Designing an antibody against a Leptospira OB-fold protein

The surface this antibody covers is a run of beta strands with a loop and a short helix beside it, offering hydrophobic side chains, exposed backbone and some charge. It belongs to the ChsH2 C-terminal OB-fold domain-containing protein of Leptospira ryugenii, and the sequence shown may be just one domain.

Target: MNTLEWKGTQCKECGFIVAEDVLDCPSCGSSNLESVPIPETGAIYSFTVVHVGFGYMAERAPYILAIIELNPATKLTTVLEDVSDLQKIKIGTQVKLKRIDDQIGPIFSPT

Starting antibody Fv: VH: EVQLVESGGGLVQPGGSLRLSCAASGFTDIDYLDHWVRQAPGKGLEWVASIIPVFGTKSYADSVKGRFTISADTSKNTAYLQMNSLRAEDTAVYYCARLIVENIAYWGQGTLVTVSS VL: DIQMTQSPSSLSASVGDRVTITCRASQSISNLLAWYQQKPGKAPKLLIYSATSLQSGVPSRFSGSRSGTDFTLTISSLQPEDFATYYCQQDKTPPFTFGQGTKVEIK

Modelled complex:
């Protein structure tokens, strides 16, 4: 069962991609939209280590919370995995989609 | 000092709609979970819906799935509950609550929703 | 879904009594359980988070404990302001269910 869909909405007029379902493009206001897969690669825009979480994330701490720039118009907040050494990642580090998590959504790893 | 303030409650006929707002102030965390919890007159607490704004993940009680939609506007630090196809059994005080790190929880004062002919 | 079975549903007690309220989860929730106090006409107030941690500003007569899936709220010496309804809630996974509540009344 592949019922977990990680898809965004892309504006056919201006190309803006949003990670959620919307009725109108947040960038240009067009209703000419299509469902697209979220880009599977990106770069770290910012990150931090979360040492104490909330709810089920408490059991996952510590984890790396990151904002990923998928393209100039699209940022996604998620968790990074497979980071063995924090000193080896920085703003601009290339990342790739690793897996879809039921509670976090798309999880990325350094390339 | 942190605060949550609900608004948007009122009297509505069955089949009608309302949108509740939960305005948060004083919070600095970006990593949190917002709940809507309701309490019918003389009854216990019932969880309704939750959102984790940083991830966009949402969940709903079976009793409201397909009728209620939770959302958030993080730029305004506000959560919303869109309630459609309202029924008499939805009559309750609706609270918002926020869980931050360590599951420390804060609550608003509640807003009353009455669904009656 | 995780069921939270809270007991008793009500109790009568005198000032100074030791009061114990229990919640049992139908499956493991780790320590992801909160205890709330609610007075009539007021929002719930957090007493205990993460099963055993006392919220800031809550008197030390309140304590929480856990044994497996059994959770206990204890008031060591009941005070007049403690007459209220108490709820547990699991924080582990949706639906984030509450116990049915325990009303603590004056004997």
């Amino acid at each position: 069962m592949n019922t977990l869909e990680w898809k965004g909405t892309q504006c056919k007029e201006c190309g803006f991609i949003v990670a959620e379902d919307v009725l109108d493009c947040p960038s240009c206001g067009s209703s000419n939209l299509e469902s697209v897969p979220i880009p599977e690669t990106g770069a770290i825009y910012s990150f931090t280590v979360v040492h104490v979480g909330f709810g089920y994330m408490a059991e996952r701490a510590p984890y790396i919370l990151a904002i990923i720039e998928l393209n100039p118009a699209t940022k996604l907040t998620t968790v990074l995995e497979d980071v063995s050494d924090l000193q080896k990642i920085k703003i601009g580090t290339q990342v790739k989609l690793k897996r879809i998590d039921d509670q976090i959504g798309p999880i990325f790893s350094p390339t | 000092e942190v605060q949550l303030v609900e608004s948007g409650g009122g009297l509505v006929q069955p089949g009608g709609s309302l949108r509740l707002s939960c305005a948060a102030s004083g919070f600095t965390d970006i990593d949190y979970l917002d709940h809507w919890v309701r309490q019918a007159p003389g009854k216990g607490l019932e969880w309704v819906a939750s959102i984790i704004p940083v991830f966009g993940t949402k969940s709903y009680a079976d009793s409201v799935k397909g009728r209620f939609t939770i959302s958030a506007d993080t730029s305004k630090n506000t959560a919303y509950l869109q309630m459609n196809s309202l029924r008499a059994e939805d009559t309750a005080v609706y609270y918002c609550a926020r869980l931050i790190v360590e599951n420390i929880a804060y609550w608003g004062q509640g807003t009353l929703v009455t669904v009656s002919s | 879904d995780i069921q939270m079975t809270q007991s008793p549903s009500s109790l009568s007690a005198s000032v100074g009594d030791r009061v114990t309220i229990t919640c049992r989860a139908s499956q493991s929730i780790s320590n992801l359980l909160a205890w709330y106090q609610q007075k009539p006409g007021k929002a719930p107030k957090l007493l205990i988070y993460s099963a055993t941690s006392l919220q800031s500003g809550v008197p030390s007569r309140f304590s929480g404990s856990r044994s497996g899936t059994d959770f206990t709220l204890t008031i060591s010496s009941l005070q007049p302001e403690d007459f209220a309804t108490y709820y547990c809630q699991q924080d582990k996974t949706p639906p984030f269910t509450f116990g049915q509540g325990t009303k603590v009344e004056i004997k």

Nothing here comes from an assay: the structures are computed, and a prediction model's interface score decides every outcome. Numbering runs sequentially along each chain, and antibody residues are marked heavy or light. Each trial mutates the incumbent, the best design so far, and is compared with it.

Trial 1. What does heavy Y32L/L33F do in CDR-H1? Prediction: affinity falls sharply. In the starting design, heavy Leu33 rests against target Phe54, which heavy Tyr32 only grazes. The model cannot place the variant reliably. A rigid phenyl ring may crowd the space that leucine fits, though the lost tyrosine could also matter.

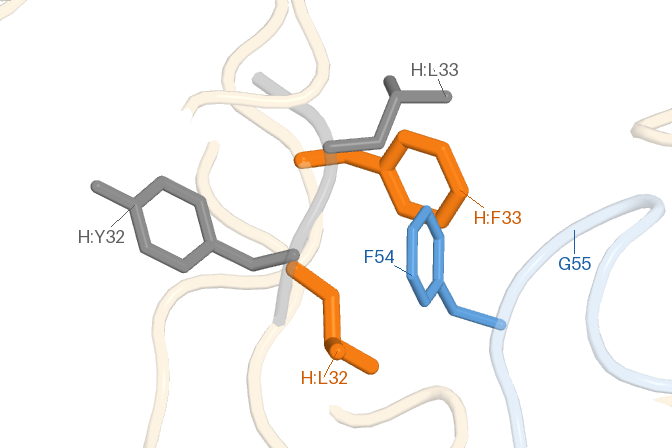
Heavy Y32L/L33F near target Phe54 and Gly55, laid onto the earlier pose, with old side chains gray, new ones orange and target residues blue. Each close-up shows one of several predicted models, with close polar atoms joined by dashes; the description keeps to bonds found in a majority of the models.

Trial 2. How does heavy F55V/V101F fare? Prediction: it ranks far lower. Heavy Phe55, in CDR-H2, lies against target Met57, Leu65, Thr78 and Ile104, while heavy Val101, in CDR-H3, meets target Val52. The variant's pose is uncertain. Valine is probably too small to cover that largely hydrophobic patch, but neither mutation is tested alone.

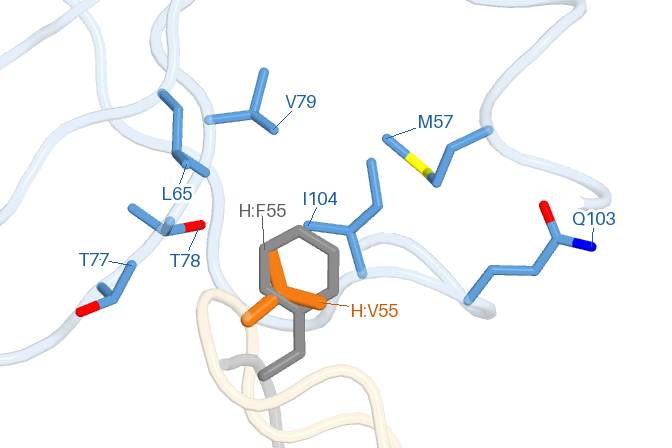
Heavy F55V with target Met57, Leu65, Thr78 and Ile104.

Trial 3. What about heavy L33E/E102D/N103A? Prediction: affinity falls. In CDR-H3, heavy Glu102 makes a backbone-to-backbone hydrogen bond with target Gly53, and heavy Asn103 bonds to the backbone of target Gly55. No dependable pose emerges for the variant. One plausible cost is L33E, which puts a charge where leucine touched the nonpolar ring of target Phe54.

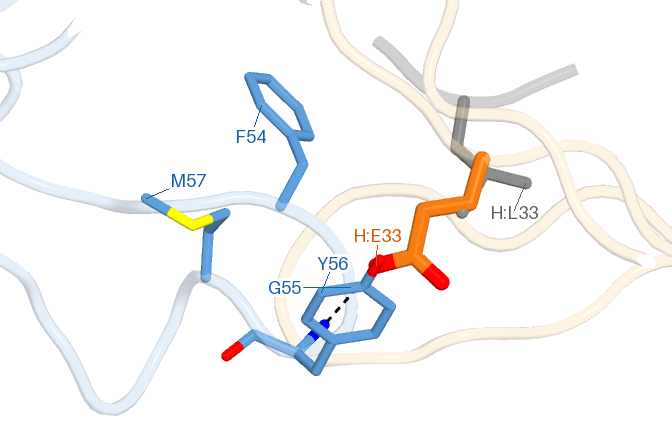
Heavy L33E beside target Phe54 and Tyr56.

Trial 4. Where does heavy I52G with light P94L rank? Prediction: below the incumbent. Heavy Ile52, in CDR-H2, touches target Phe54 and Tyr56, whereas light Pro94 has no lasting contact. The new arrangement is unresolved, but glycine has no side chain to offer those rings, so lost hydrophobic contact is a reasonable guess.

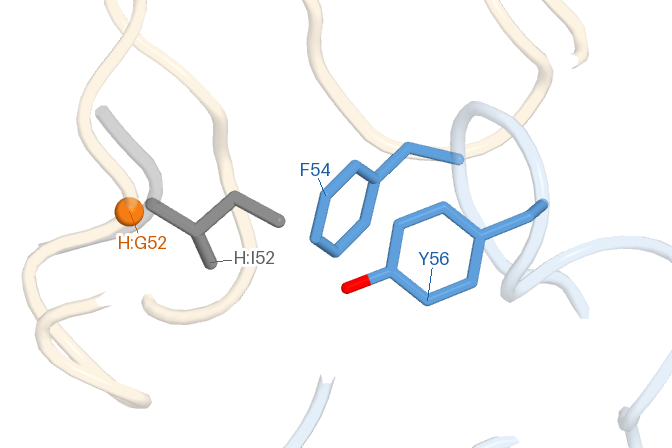
Heavy I52G near target Phe54 and Tyr56, laid onto the earlier pose.

Trial 5. What comes of heavy V54I/K58R/N103G? Prediction: affinity rises, and this becomes the incumbent. Heavy Val54 touched target Thr77; the longer isoleucine meets target Leu65, a good hydrophobic match. Heavy Arg58, like the lysine before it, makes no steady contact. Heavy Gly103 gives up the hydrogen bond to target Gly55 and only skims it, while light Leu32 gains contact with target Tyr56. The added nonpolar contact may outweigh the lost bond, but the credit belongs to the set.

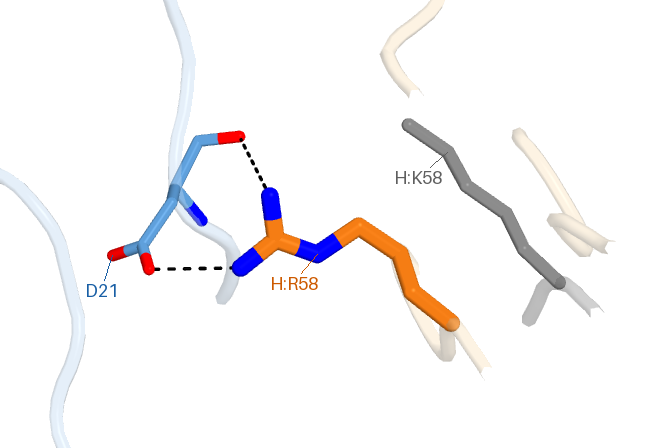
Heavy K58R with target Asp21.

Trial 6. How does heavy F55L/E102D compare? Prediction: it is far inferior by the score. In the incumbent, heavy Phe55 also reaches target Thr77 and Val79, and heavy Glu102 touches target Val52. The variant cannot be positioned with confidence. Leucine keeps the greasy character but loses the broad, flat ring, which suggests that shape matters here.

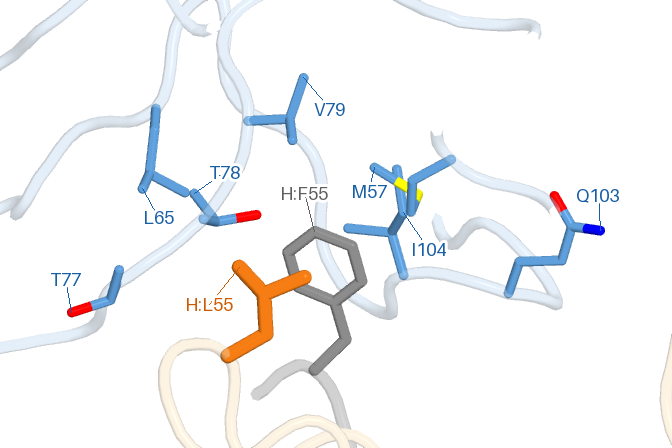
Heavy F55L among target Leu65, Thr77, Val79 and Ile104.

Trial 7. What happens with heavy P53Q/F55Y? Prediction: affinity drops steeply. Heavy Pro53 makes no regular target contact, though it may brace CDR-H2. Tyrosine keeps the ring at heavy 55 but adds a hydroxyl, which could be costly to bury around target Leu65 and Ile104. With no trustworthy pose, either explanation remains open.

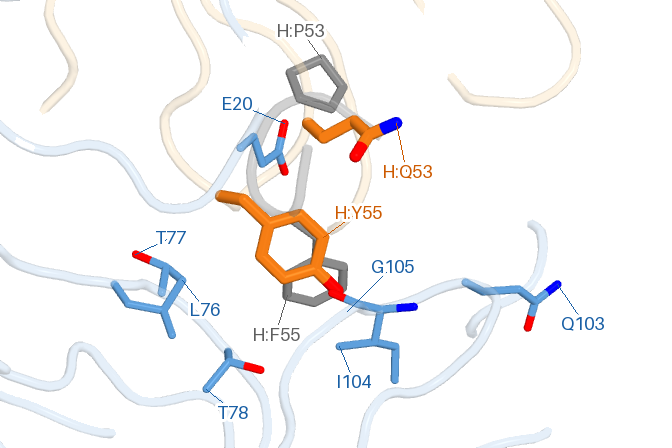
Heavy P53Q/F55Y near target Thr77, Thr78 and Ile104.

Trial 8. And heavy Y32W/V101K? Prediction: it ranks higher, and both mutations carry forward. Heavy Trp32 brushes target Phe54 just as the tyrosine did. Heavy Val101 had only marginal contact with target Val52, Gly53 and Phe54 in the incumbent, whereas lysine settles against Val52, perhaps using its long hydrocarbon stem. Heavy Ile54 also picks up target Thr77. The two mutations' contributions cannot be separated.

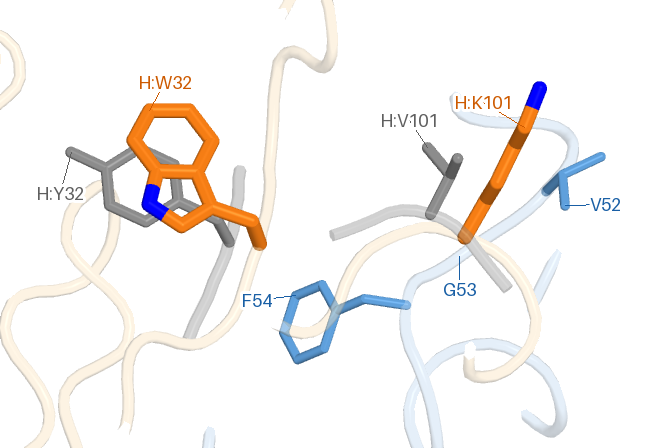
Heavy Y32W/V101K beside target Val52, Gly53 and Phe54.

Trial 9. What follows from heavy I30M/I52Y with light L32S? Prediction: a large fall in affinity. Each replaces an aliphatic contact: heavy Ile30 with target Val50 and Leu65, heavy Ile52 with target Phe54 and Tyr56, and light Leu32 with target Tyr56 and Glu59. The resulting pose is unclear. Tyrosine may be too bulky, and serine too small and polar.

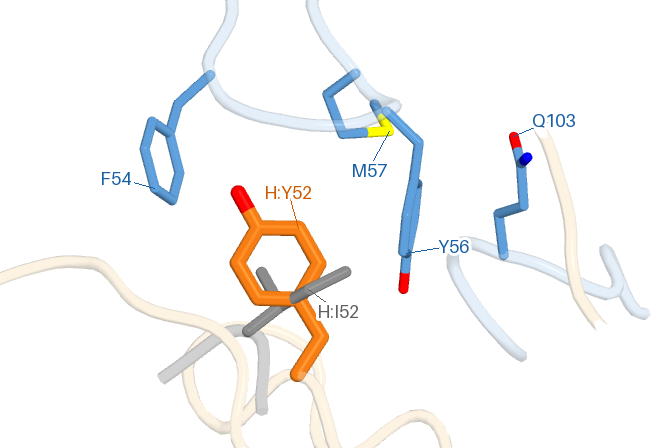
Heavy I52Y near target Phe54 and Tyr56, laid out with Met57 and Gln103.

Trial 10. How does heavy D31N/K101Y score? Prediction: it is inferior to the incumbent. Heavy Asn31 still touches target Phe54 but loses the aspartate's hydrogen bond to target Tyr63, possibly because a neutral amide is a weaker acceptor. Heavy Tyr101 keeps target Val52 and adds a backbone hydrogen bond with target Gly55, while heavy Glu102 loses Val52. The new bond apparently does not offset the losses.

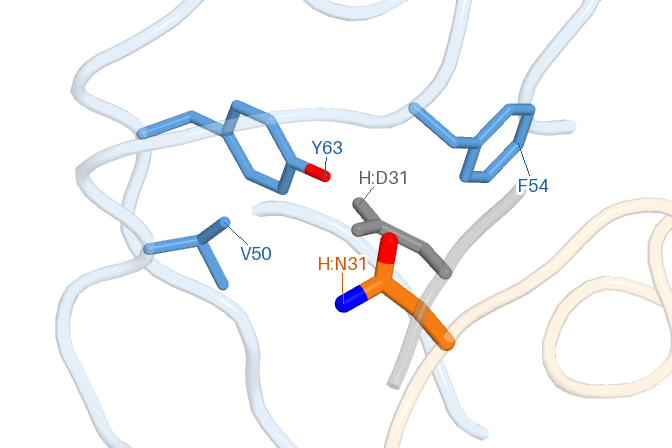
Heavy D31N with target Phe54 and Tyr63.

Trial 11. What does heavy G103D with light P94T change? Prediction: affinity is essentially level, so the incumbent stays. Aspartate at heavy 103 skims target Gly55 as glycine did, and neither proline nor threonine at light 94 holds a contact. Both positions seem peripheral enough to accept these small polar residues.

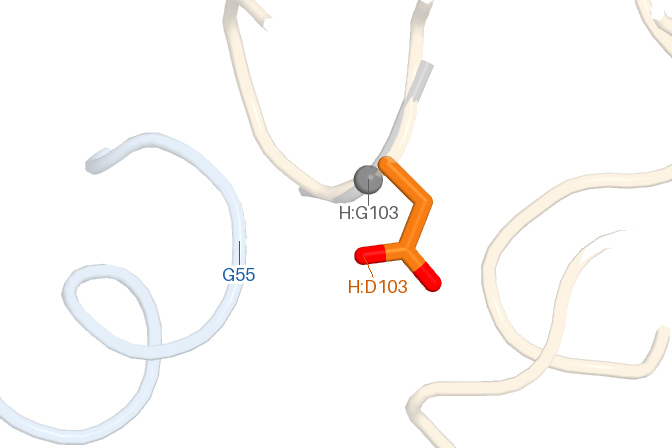
Heavy G103D beside target Gly55.

Trial 12. Where does heavy F55W/K101E land? Prediction: far down the ranking. The model finds no convincing placement. Tryptophan may overfill the space heavy Phe55 occupies among target Leu65, Val79 and Ile104, while glutamate reverses the charge of heavy Lys101 next to target Val52. Either could contribute.

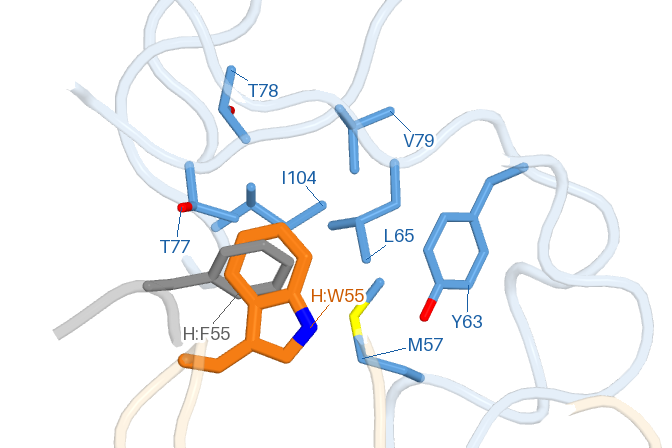
Heavy F55W among target Leu65, Thr78, Val79 and Ile104.

Trial 13. What is the effect of heavy L33A/L99H with light L32Y? Prediction: affinity falls a long way. The replaced leucines touch target Phe54 (heavy 33), Gly55 (heavy 99), and Tyr56 and Glu59 (light 32). The variant's pose is unreliable. Alanine may leave a gap, and histidine and tyrosine bring stiff, more polar rings to aliphatic sites.

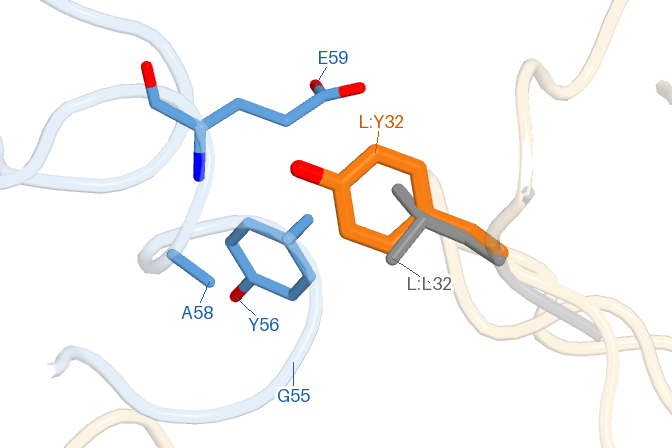
Light L32Y near target Tyr56 and Glu59, laid onto the earlier pose.

Trial 14. How about heavy R58N with light D91S? Prediction: the pair is markedly inferior by the score, and its pose is uncertain. Heavy Arg58 has no persistent target contact, and light Asp91, in CDR-L3, only brushes target Tyr56. The contacts do not explain this result.

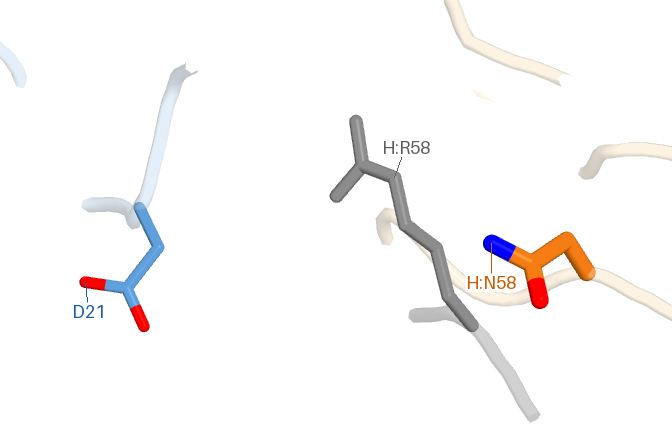
Heavy R58N with target Asp21.

Trial 15. What does heavy F55Y/E102W with light D91L produce? Prediction: a much lower rank. The hydroxyl returns to heavy 55, and large hydrophobic residues replace heavy Glu102, beside target Val52 and Gly53, and light Asp91, near target Tyr56. No firm pose results. This fits a preference for phenylalanine at heavy 55 without isolating it.

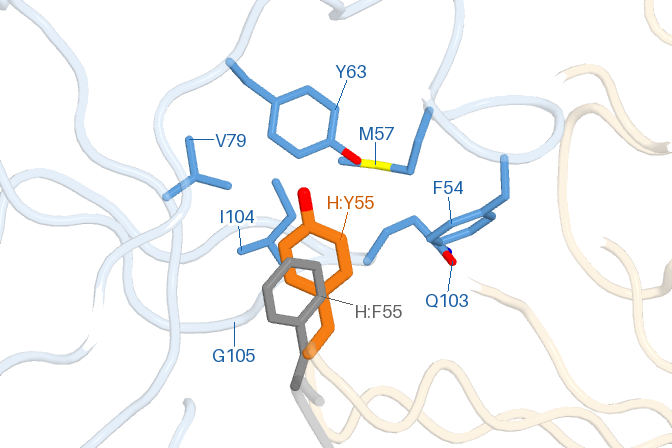
Heavy F55Y near target Met57, Val79 and Ile104, laid onto the earlier pose.

Trial 16. How does heavy G103R with light P94Q perform? Prediction: affinity declines sharply. Where glycine hardly touched target Gly55, heavy Arg103 presses against it and hydrogen-bonds to its backbone. Light Gln94 grazes target Gln103. Elsewhere, heavy Ile30 loses target Leu65, heavy Ile54 loses target Thr77, and heavy Lys101 loses target Val52. The longer side chains may shift the antibody, gaining a local bond at the expense of wider hydrophobic contact.

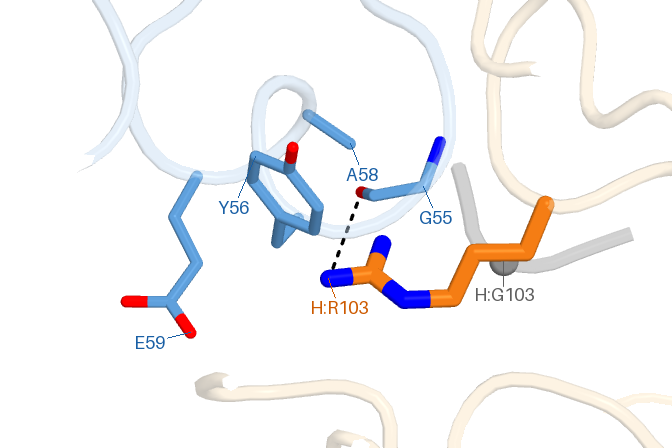
Heavy G103R near target Gly55, Tyr56 and Glu59.

Trial 17. What results from heavy L33M/E102D? Prediction: it is superior by the score and becomes the incumbent. Flexible heavy Met33 keeps leucine's contact with target Phe54 and extends to Tyr56. Heavy Asp102 preserves both the contact with target Val52 and the backbone bond to Gly53. Light Lys92 gains close contact with target Glu59, while heavy Thr57 loses target Ile104. Methionine is a plausible, unproven source of the gain, and the earlier falls involving E102D more likely reflect its partner mutations.

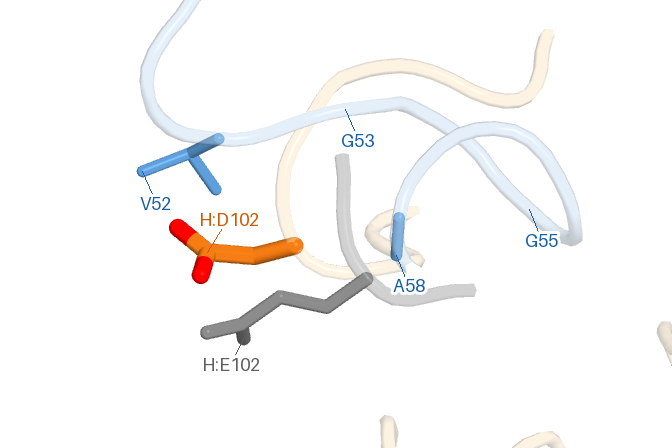
Heavy E102D with target Val52 and Gly53.

Trial 18. What does heavy D31Y/T57S do? Prediction: affinity falls heavily. Heavy Asp31 touches target Phe54 and hydrogen-bonds to Tyr63; heavy Thr57 lies against target Gln103 and bonds to its backbone. The model cannot settle on a pose. Tyrosine replaces a compact acceptor with a bulky ring, and serine drops threonine's methyl group, so both sites may suffer.

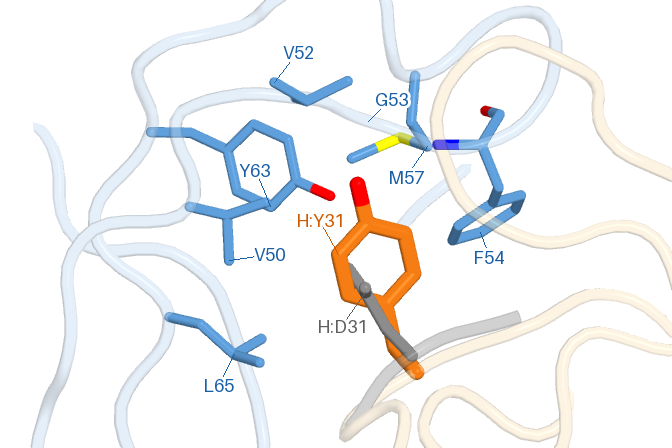
Heavy D31Y near target Phe54 and Tyr63, laid onto the earlier pose.

The best design overall comes from trial 17 and carries heavy Y32W/L33M/V54I/K58R/V101K/E102D/N103G, with the light chain unchanged. It ranks far above the start, and its predicted interface is moderately confident.

Final design: VH: EVQLVESGGGLVQPGGSLRLSCAASGFTDIDWMDHWVRQAPGKGLEWVASIIPIFGTRSYADSVKGRFTISADTSKNTAYLQMNSLRAEDTAVYYCARLIKDGIAYWGQGTLVTVSS VL: DIQMTQSPSSLSASVGDRVTITCRASQSISNLLAWYQQKPGKAPKLLIYSATSLQSGVPSRFSGSRSGTDFTLTISSLQPEDFATYYCQQDKTPPFTFGQGTKVEIK

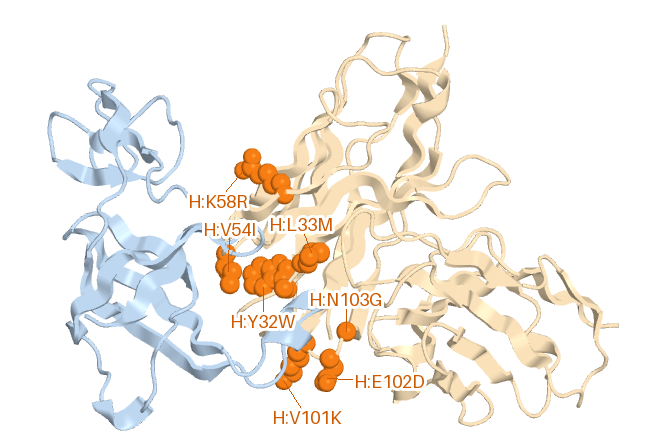
The whole final complex, target pale blue and antibody pale orange, with side chains that differ from the start as orange spheres.

What does this target want? Since mutations always came in groups, single-position preferences are inferences. The predictions favor hydrophobic cover in two places. On the strands, heavy Phe55 spans target Leu65, Thr77, Thr78 and Ile104, supported by heavy Ile30 and Ile54. Around target Phe54 and Tyr56, they favor medium-sized nonpolar side chains at heavy Met33, Ile52 and Leu99 and light Leu32, with light Phe96 also meeting Tyr56.

The favored polar links are heavy Asp31 to target Tyr63, heavy Thr57 to the backbone of target Gln103, the backbone of heavy Asp102 to target Gly53, and a salt bridge from light Lys92 to target Glu59. Heavy 101 does well as lysine against target Val52, and heavy 103 as something small.

The predictions argue against replacing heavy Phe55 or Asp31, putting a ring, a charge or a tiny residue at heavy 33, greatly resizing heavy Ile52 or light Leu32, and adding a hydrogen bond at the cost of hydrophobic contact. They also counsel care with heavy Arg58 and light Asp91, despite how little these touch the target.